The target is a serine/threonine protein kinase from Acidobacteriota.

Target sequence: MSIPVGTKLGRYEIRSQIGEGGMGEVYLAQDTKLDRKVALKILPAELAANQDRMRRFVQEAKAAAALNHPNIAHIYEIGEADGVNFIAMEYVEGQTLAAKIKGRPLETAEIVAITTQIADALDEAHSKGITHRDLKPSNIVITQRDQVKVIDFGVLQRGYWATEGYVRGSGGGTGEGNFP

Starting binder: NELEKALELLEELQEGEPGYAPVIAIIEFFNVVEDMVYEGEVSFSDSSRLARRAVEELEEEMEEREREEEEQ

A model of the two together, with the target as the first chain:
């Protein structure tokens, strides 16, 4: 169910819906204390009601919030207001790579510049033990200055993949983030 | 050996689609590398080298295509 324009969730005021996915809706919102635009990802009530899934989501979001890199959309906070759980993150103005490639073939220099910046984002995330695991053209935004911003690091459902309960299927034995 | 298999996958993905395929192939390759890191099959430093290598190979292949297209 969409959230009406003008709704306030804590200090954030909803301006428009800018996305929708299996893990929730994304809104453009105004941070009324800092007077800046944010992207506000609203968590489905079904996810929030599952204690184990919510705990894991919070852990992943906290880890992703440690990322600070020009090619990564920053996570500002995890919040709750009026029973609604949300993530506030950097609003990136620009065109998704998905939209960009539907329009015209990219030149060699553009492709190299875009993929280099994605690799730079991955270097930062991997150095902190964080993987995206759902890279796709719709999760990559190109600004008017041709800067690449990767969004949704570690905050989404690719971890529901496979066998570990809400993330990997089974509820026991298998360590998440267990690297040799 | 796992690194060689990952690079072979990149070559196969790059051959699959004309036009926008190179950027999509690289993105899919990055997901494969991330899965390997997550499973503990590739270290973080090796993942960085794989990602950089993939971009370098893409650039080389695209420059080669441009030279071939200029030849009549």
């Amino acid at each position: 169910m969409s959230i009406p324009v003008g709704t306030k969730l804590g200090r954030y005021e909803i301006r428009s819906q800018i996305g929708e996915g299996g893990m929730g809706e994304v809104y453009l919102a105004q941070d009324t204390k800092l007077d800046r635009k944010v992207a506000l990802k609203i968590l489905p009530a079904e996810l929030a009601a599952n204690q184990d899934r919510m705990r894991r989501f919070v852990q992943e979001a906290k880890a992703a919030a440690a990322l600070n890199h020009p090619n990564i959309a920053h996570i500002y906070e995890i919040g709750e207001a009026d029973g609604v759980n949300f993530i506030a993150m950097e609003y990136v103005e620009g065109q998704t790579l998905a939209a960009k490639i539907k329009g015209r073939p990219l030149e060699t220099a553009e492709i190299v510049a875009i993929t280099t910046q994605i690799a730079d984002a991955l270097d930062e995330a991997h150095s902190k033990g964080i993987t995206h695991r759902d890279l796709k053209p719709s999760n990559i935004v190109i600004t008017q200055r041709d800067q690449v911003k990767v969004i949704d690091f570690g905050v989404l459902q690719r971890g529901y993949w496979a066998t570990e309960g809400y993330v990997r299927g089974s509820g026991g034995g298998t360590g998440e983030g267990n690297f040799p | 050996n796992e690194l060689e298999k990952a690079l072979e996958l990149l070559e196969e993905l790059q051959e699959g689609e004309p036009g926008y395929a190179p950027v999509i192939a690289i993105i899919e390759f990055f997901n494969v590398v991330e899965d390997m890191v997550y499973e503990g099959e590739v270290s973080f430093s090796d993942s960085s080298r794989l990602a950089r290598r993939a971009v370098e190979e893409l650039e080389e292949e695209m420059e080669e295509r441009e030279r071939e297209e200029e030849e009549q």

Every structure here is modelled, and every effect comes from comparing predicted interfaces rather than from measurement.

## Positions 34 and 44

Problem: The starting binder is the first parent, meaning the best design so far. What follows from E to H at position 34 and F to H at position 44?

Solution: The predicted effect is strongly negative. The parent's E34 hydrogen-bonds to target H126 and the backbone of H132 and R133, while its F44 rests against H126 and G129. Histidine may reproduce neither role, but the mutant cannot be placed reliably.

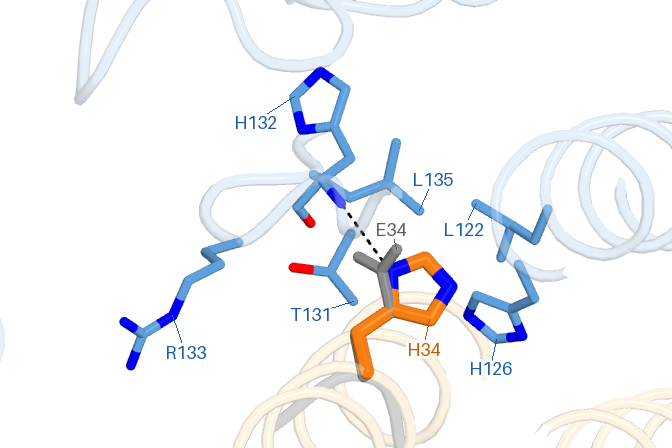
E to H at position 34 near target H126, H132 and R133, with the old side chain gray, the new orange and the target blue. Only one of the repeated predictions is pictured each time, with dashes for its possible hydrogen bonds; the description keeps to bonds found in a majority of the models.

## Positions 30 and 55

Problem: How does the parent respond to F to I at position 30 and V to T at position 55?

Solution: The pair is predicted to weaken binding. Binder I30 keeps target L122 and L135 but loses I118 and A119, suggesting that it underfills this hydrophobic patch. Binder T55 retains target T115 and adds T116.

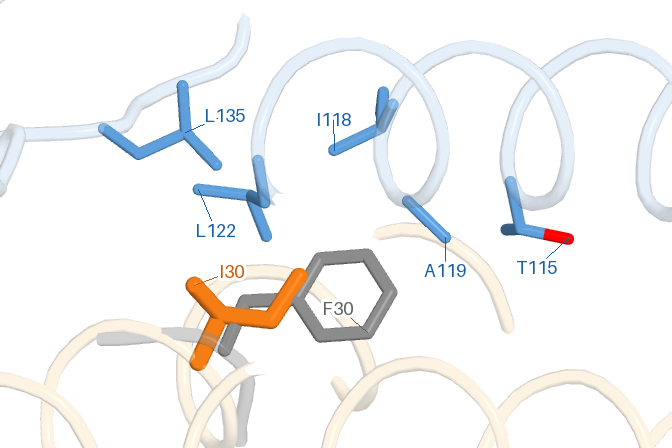
F to I at position 30, with target I118, A119, L122 and L135.

## Positions 51, 52 and 58

Problem: What comes of A to V at position 51, R to K at position 52 and L to E at position 58?

Solution: The predicted effect is negative. Binder V51 sits closer against target A119, but K52 loses arginine's salt bridges to target D120 and D123, and the charged E58 leaves hydrophobic target I111. Either loss could be responsible.

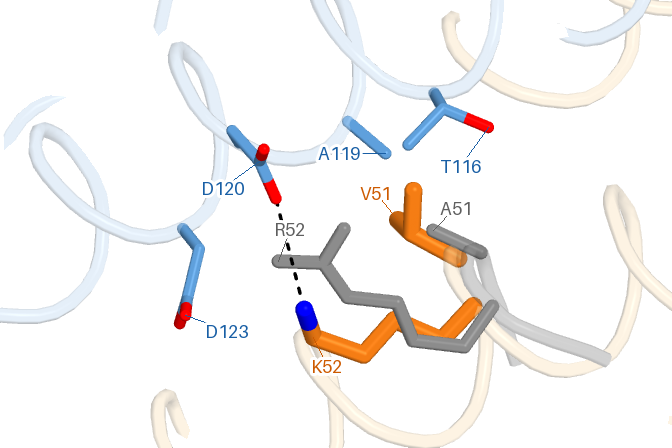
R to K at position 52 and A to V at position 51, with target A119, D120 and D123.

## Positions 47 and 52

Problem: What if S to R at position 47 accompanies R to K at position 52?

Solution: Binding is predicted to weaken sharply, and no dependable complex emerges. The parent's small S47 hydrogen-bonds to target H126, where arginine may be too bulky. Lysine could again miss the target's aspartates.

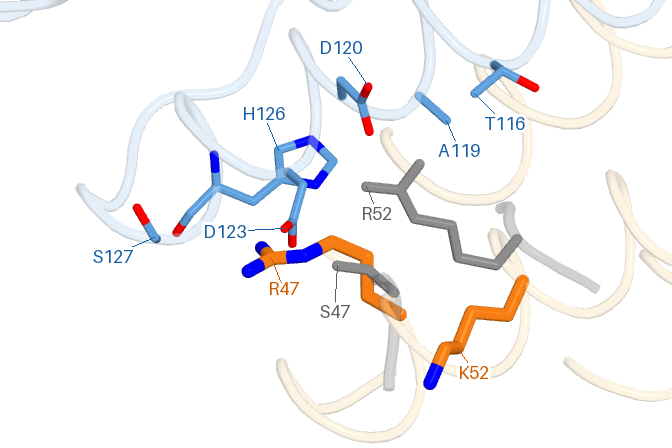
R to K at position 52 and S to R at position 47, with target D120, D123 and H126.

## Positions 30, 40 and 52

Problem: How do F to L at position 30, G to W at position 40 and R to Q at position 52 fare?

Solution: Their predicted effect is strongly negative, with the binder's placement uncertain. The mutant gives up the ring against target I118 and L122, the charge facing target D120 and D123, and a flexible loop glycine. Their shares cannot be separated.

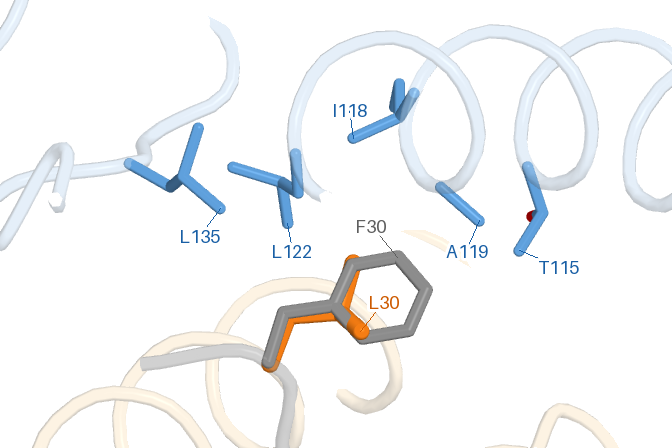
F to L at position 30, with target I118, L122 and L135.

## Positions 40 and 55

Problem: What do G to M at position 40 and V to L at position 55 do?

Solution: They are predicted to weaken binding greatly, leaving no trustworthy arrangement. Binder G40 has no lasting target contact, but its loop may need glycine's flexibility. Alternatively, leucine may crowd target T115, where valine fits.

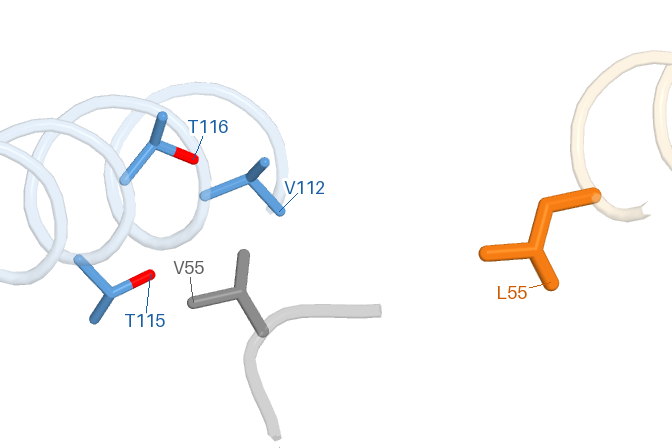
V to L at position 55, overlaid on the parent's pose, with target V112, T115 and T116.

## Positions 20, 34 and 38

Problem: What results from Y to N at position 20, E to V at position 34 and Y to E at position 38?

Solution: The predicted effect is negative. Binder N20 gains hydrogen bonds to the target backbone at I101, R104 and L106, and E38 takes over binder D35's salt bridge to target R133. V34, however, touches only target T131. Losing glutamate's hydrogen bonds there probably outweighs the gains.

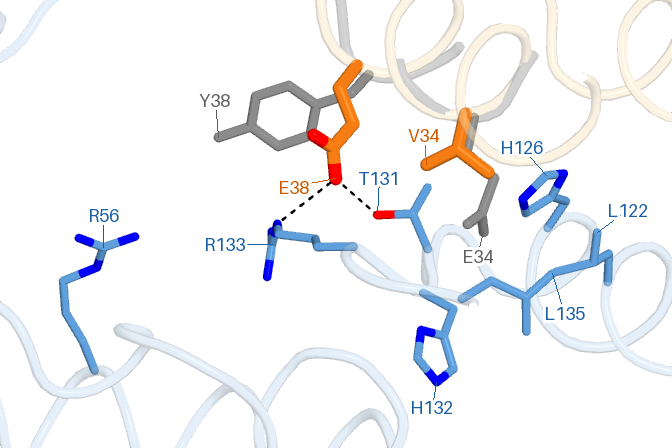
E to V at position 34 and Y to E at position 38, with target H126, T131 and R133.

## Positions 24, 31 and 66

Problem: What about I to V at position 24, N to L at position 31 and E to D at position 66?

Solution: Predicted binding is essentially unchanged, and the parent stays. Binder V24 only grazes target I101, L31 trades a backbone hydrogen bond with target L135 for contact with R133, and D66 still bonds to target T108. These positions appear tolerant.

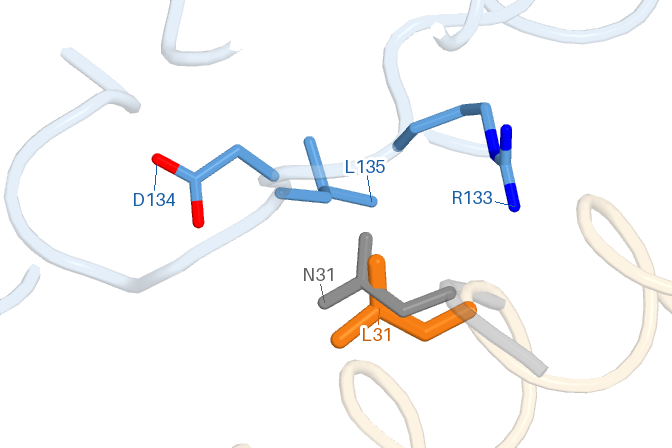
N to L at position 31, with target R133, D134 and L135.

## Positions 30, 38 and 59

Problem: Where do F to K at position 30, Y to H at position 38 and E to H at position 59 lead?

Solution: The predicted effect is severely negative, and the complex is unresolved. Putting a charge among target I118, L122 and L135 is a plausible cause, though the binder residues touching target R133 and V112 also change.

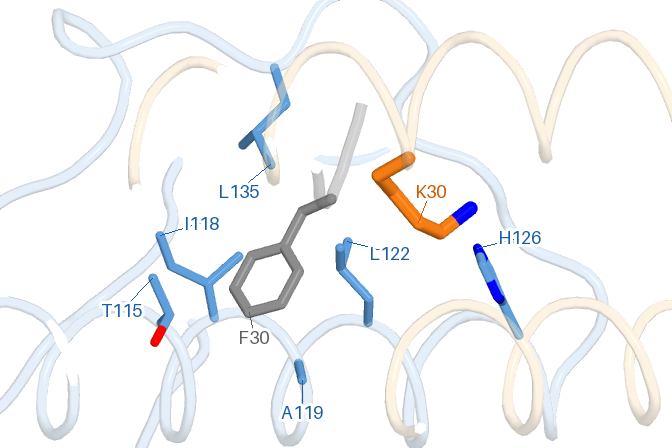
F to K at position 30, with target I118, L122 and L135.

## Positions 38 and 52

Problem: What happens with Y to E at position 38 and R to Y at position 52?

Solution: This mutant is predicted to strengthen binding and becomes the parent. Binder E38 hydrogen-bonds to target T131 and replaces binder D35 in pairing with R133. Y52 gives up the salt bridges but lies against target A119, D120 and D123, hydrogen-bonding to D120. Positive charge thus seems dispensable at position 52, though either substitution could supply the gain.

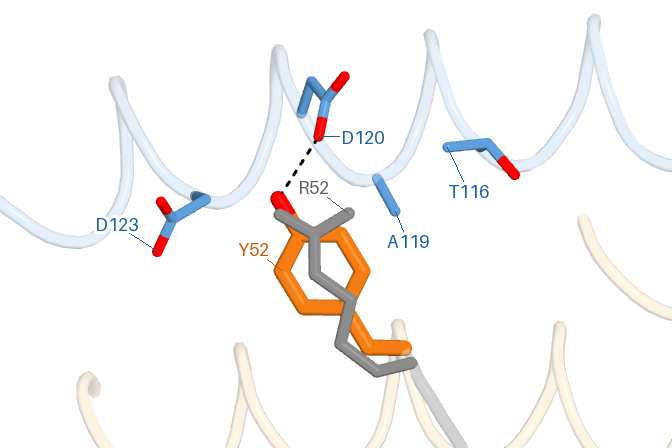
R to Y at position 52, with target A119, D120 and D123.

## Positions 48 and 51

Problem: How does this parent take S to D at position 48 and A to I at position 51?

Solution: The predicted effect is neutral, so neither is kept. Binder I51 reaches target A119 and L122, which alanine scarcely manages. D48 bonds to target H126 as binder S47 lets go, but sets a negative charge beside target D123. Gain and cost may cancel.

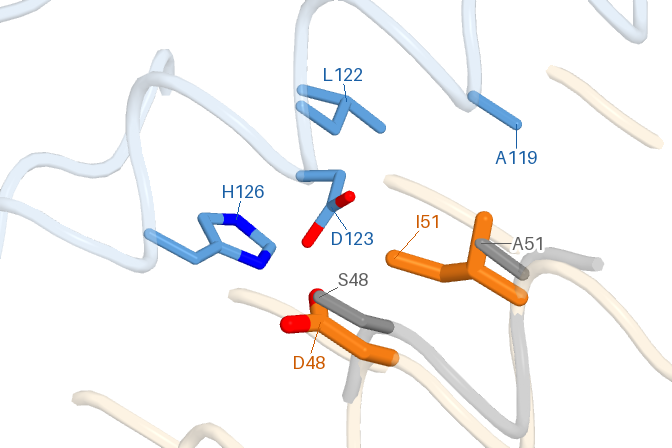
S to D at position 48 and A to I at position 51, with target A119, L122, D123 and H126.

## Positions 27, 37 and 38

Problem: What is the effect of I to G at position 27, V to N at position 37 and E to R at position 38?

Solution: Binding is predicted to weaken. Binder G27 largely abandons target L135, P137 and I140, and R38 turns attraction to target R133 into likely repulsion. N37, like valine, only brushes target T131.

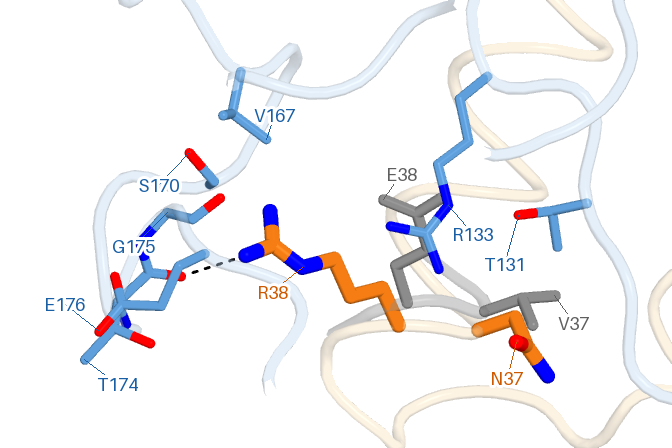
E to R at position 38 and V to N at position 37, with target T131 and R133.

## Positions 20, 44 and 51

Problem: What comes of combining Y to N at position 20, F to T at position 44 and A to I at position 51?

Solution: The predicted effect is positive, and all three pass into the new parent. Binder N20's amide bonds to the target backbone at I101, R104 and L106, while I51 adds hydrophobic contact with target A119 and L122. T44 meets target S127 instead of H126, G129 and T131. N20 and I51 have each appeared without a net gain, so context seems to matter.

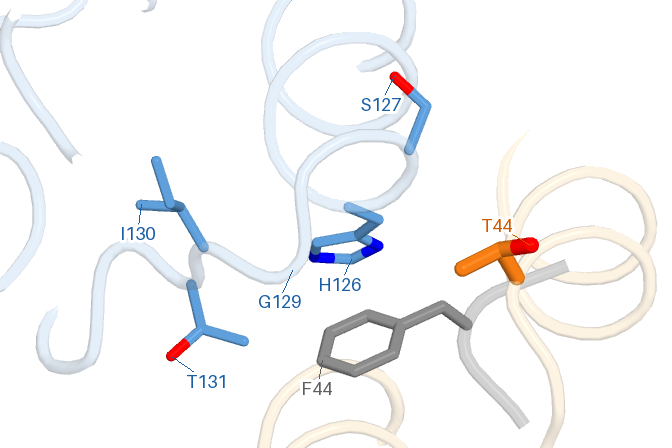
F to T at position 44, with target H126, S127, G129 and T131.

## Positions 23, 48 and 56

Problem: How do V to A at position 23, S to D at position 48 and E to A at position 56 perform?

Solution: They are predicted to weaken binding substantially. Binder A23 still touches target I111, and position 56 stays off the interface. D48 again crowds target D123 with like charge, but it appeared earlier in a neutral mutant, so the contacts leave the size of this drop unexplained.

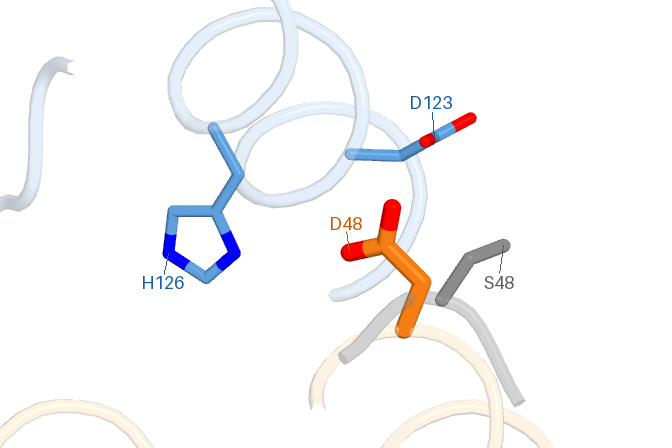
S to D at position 48, with target D123 and H126.

## Positions 26, 58 and 59

Problem: What follows from I to D at position 26, L to H at position 58 and E to F at position 59?

Solution: The predicted effect is negative. Binder D26 hydrogen-bonds to target T115 and H58 stays against I111 and T115, but these polar groups may suit this largely nonpolar surface poorly. F59 hardly reaches target V112, and binder E66 loses its bond to target T108.

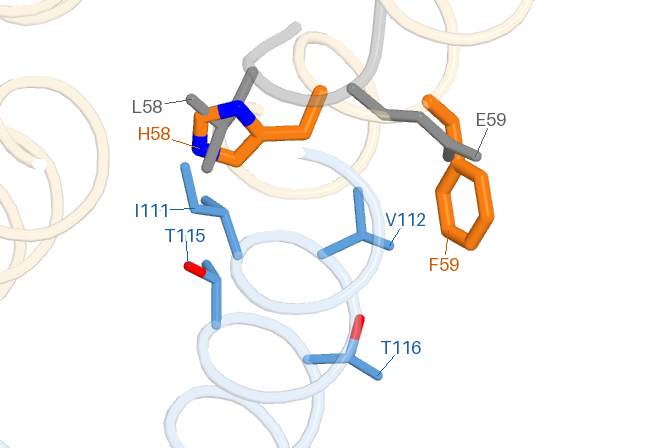
L to H at position 58 and E to F at position 59, with target I111, V112 and T115.

## Positions 18 and 42

Problem: What do P to E at position 18 and V to I at position 42 change?

Solution: Predicted binding holds about level, and the parent stays. Both lie in binder loops and make no persistent target contact before or after.

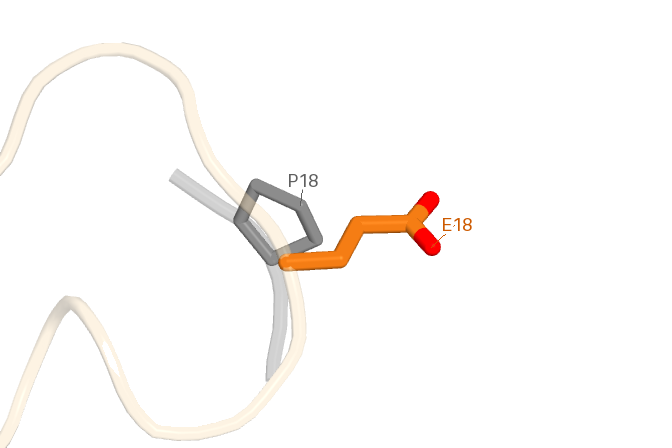
P to E at position 18, with no target residue close enough to draw.

## What the target wants

The best design carries N20, E38, T44, I51 and Y52. Its interface is modelled confidently, and it is predicted to bind far better than the starting binder.

Final binder: NELEKALELLEELQEGEPGNAPVIAIIEFFNVVEDMVEEGEVSTSDSSRLIYRAVEELEEEMEEREREEEEQ

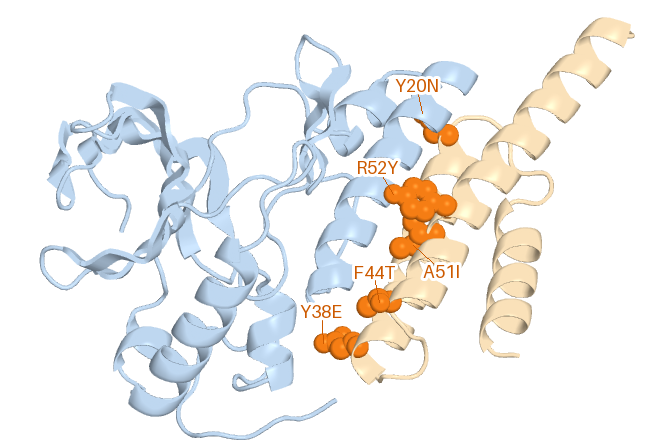
The final complex, with the target pale blue, the binder pale orange and the substituted side chains as orange spheres.

The predictions favor a hydrophobic center, with binder F30, I27 and I51 covering target I118, A119, L122, L135 and P137, and binder V23, I26, V55 and L58 along target I111 and T115. Around it they favor matched polar groups: binder E34 at target H126 and the H132 and R133 backbone, E38 at R133, N20 at the backbone near R104, S47 at H126, and S48 and Y52 at D123 and D120.

They disfavor replacing binder F30, E34 or G40, putting charge on the hydrophobic surface, and placing like charges beside target R133 or D123. Because every mutant combines substitutions, each single-position preference remains an inference.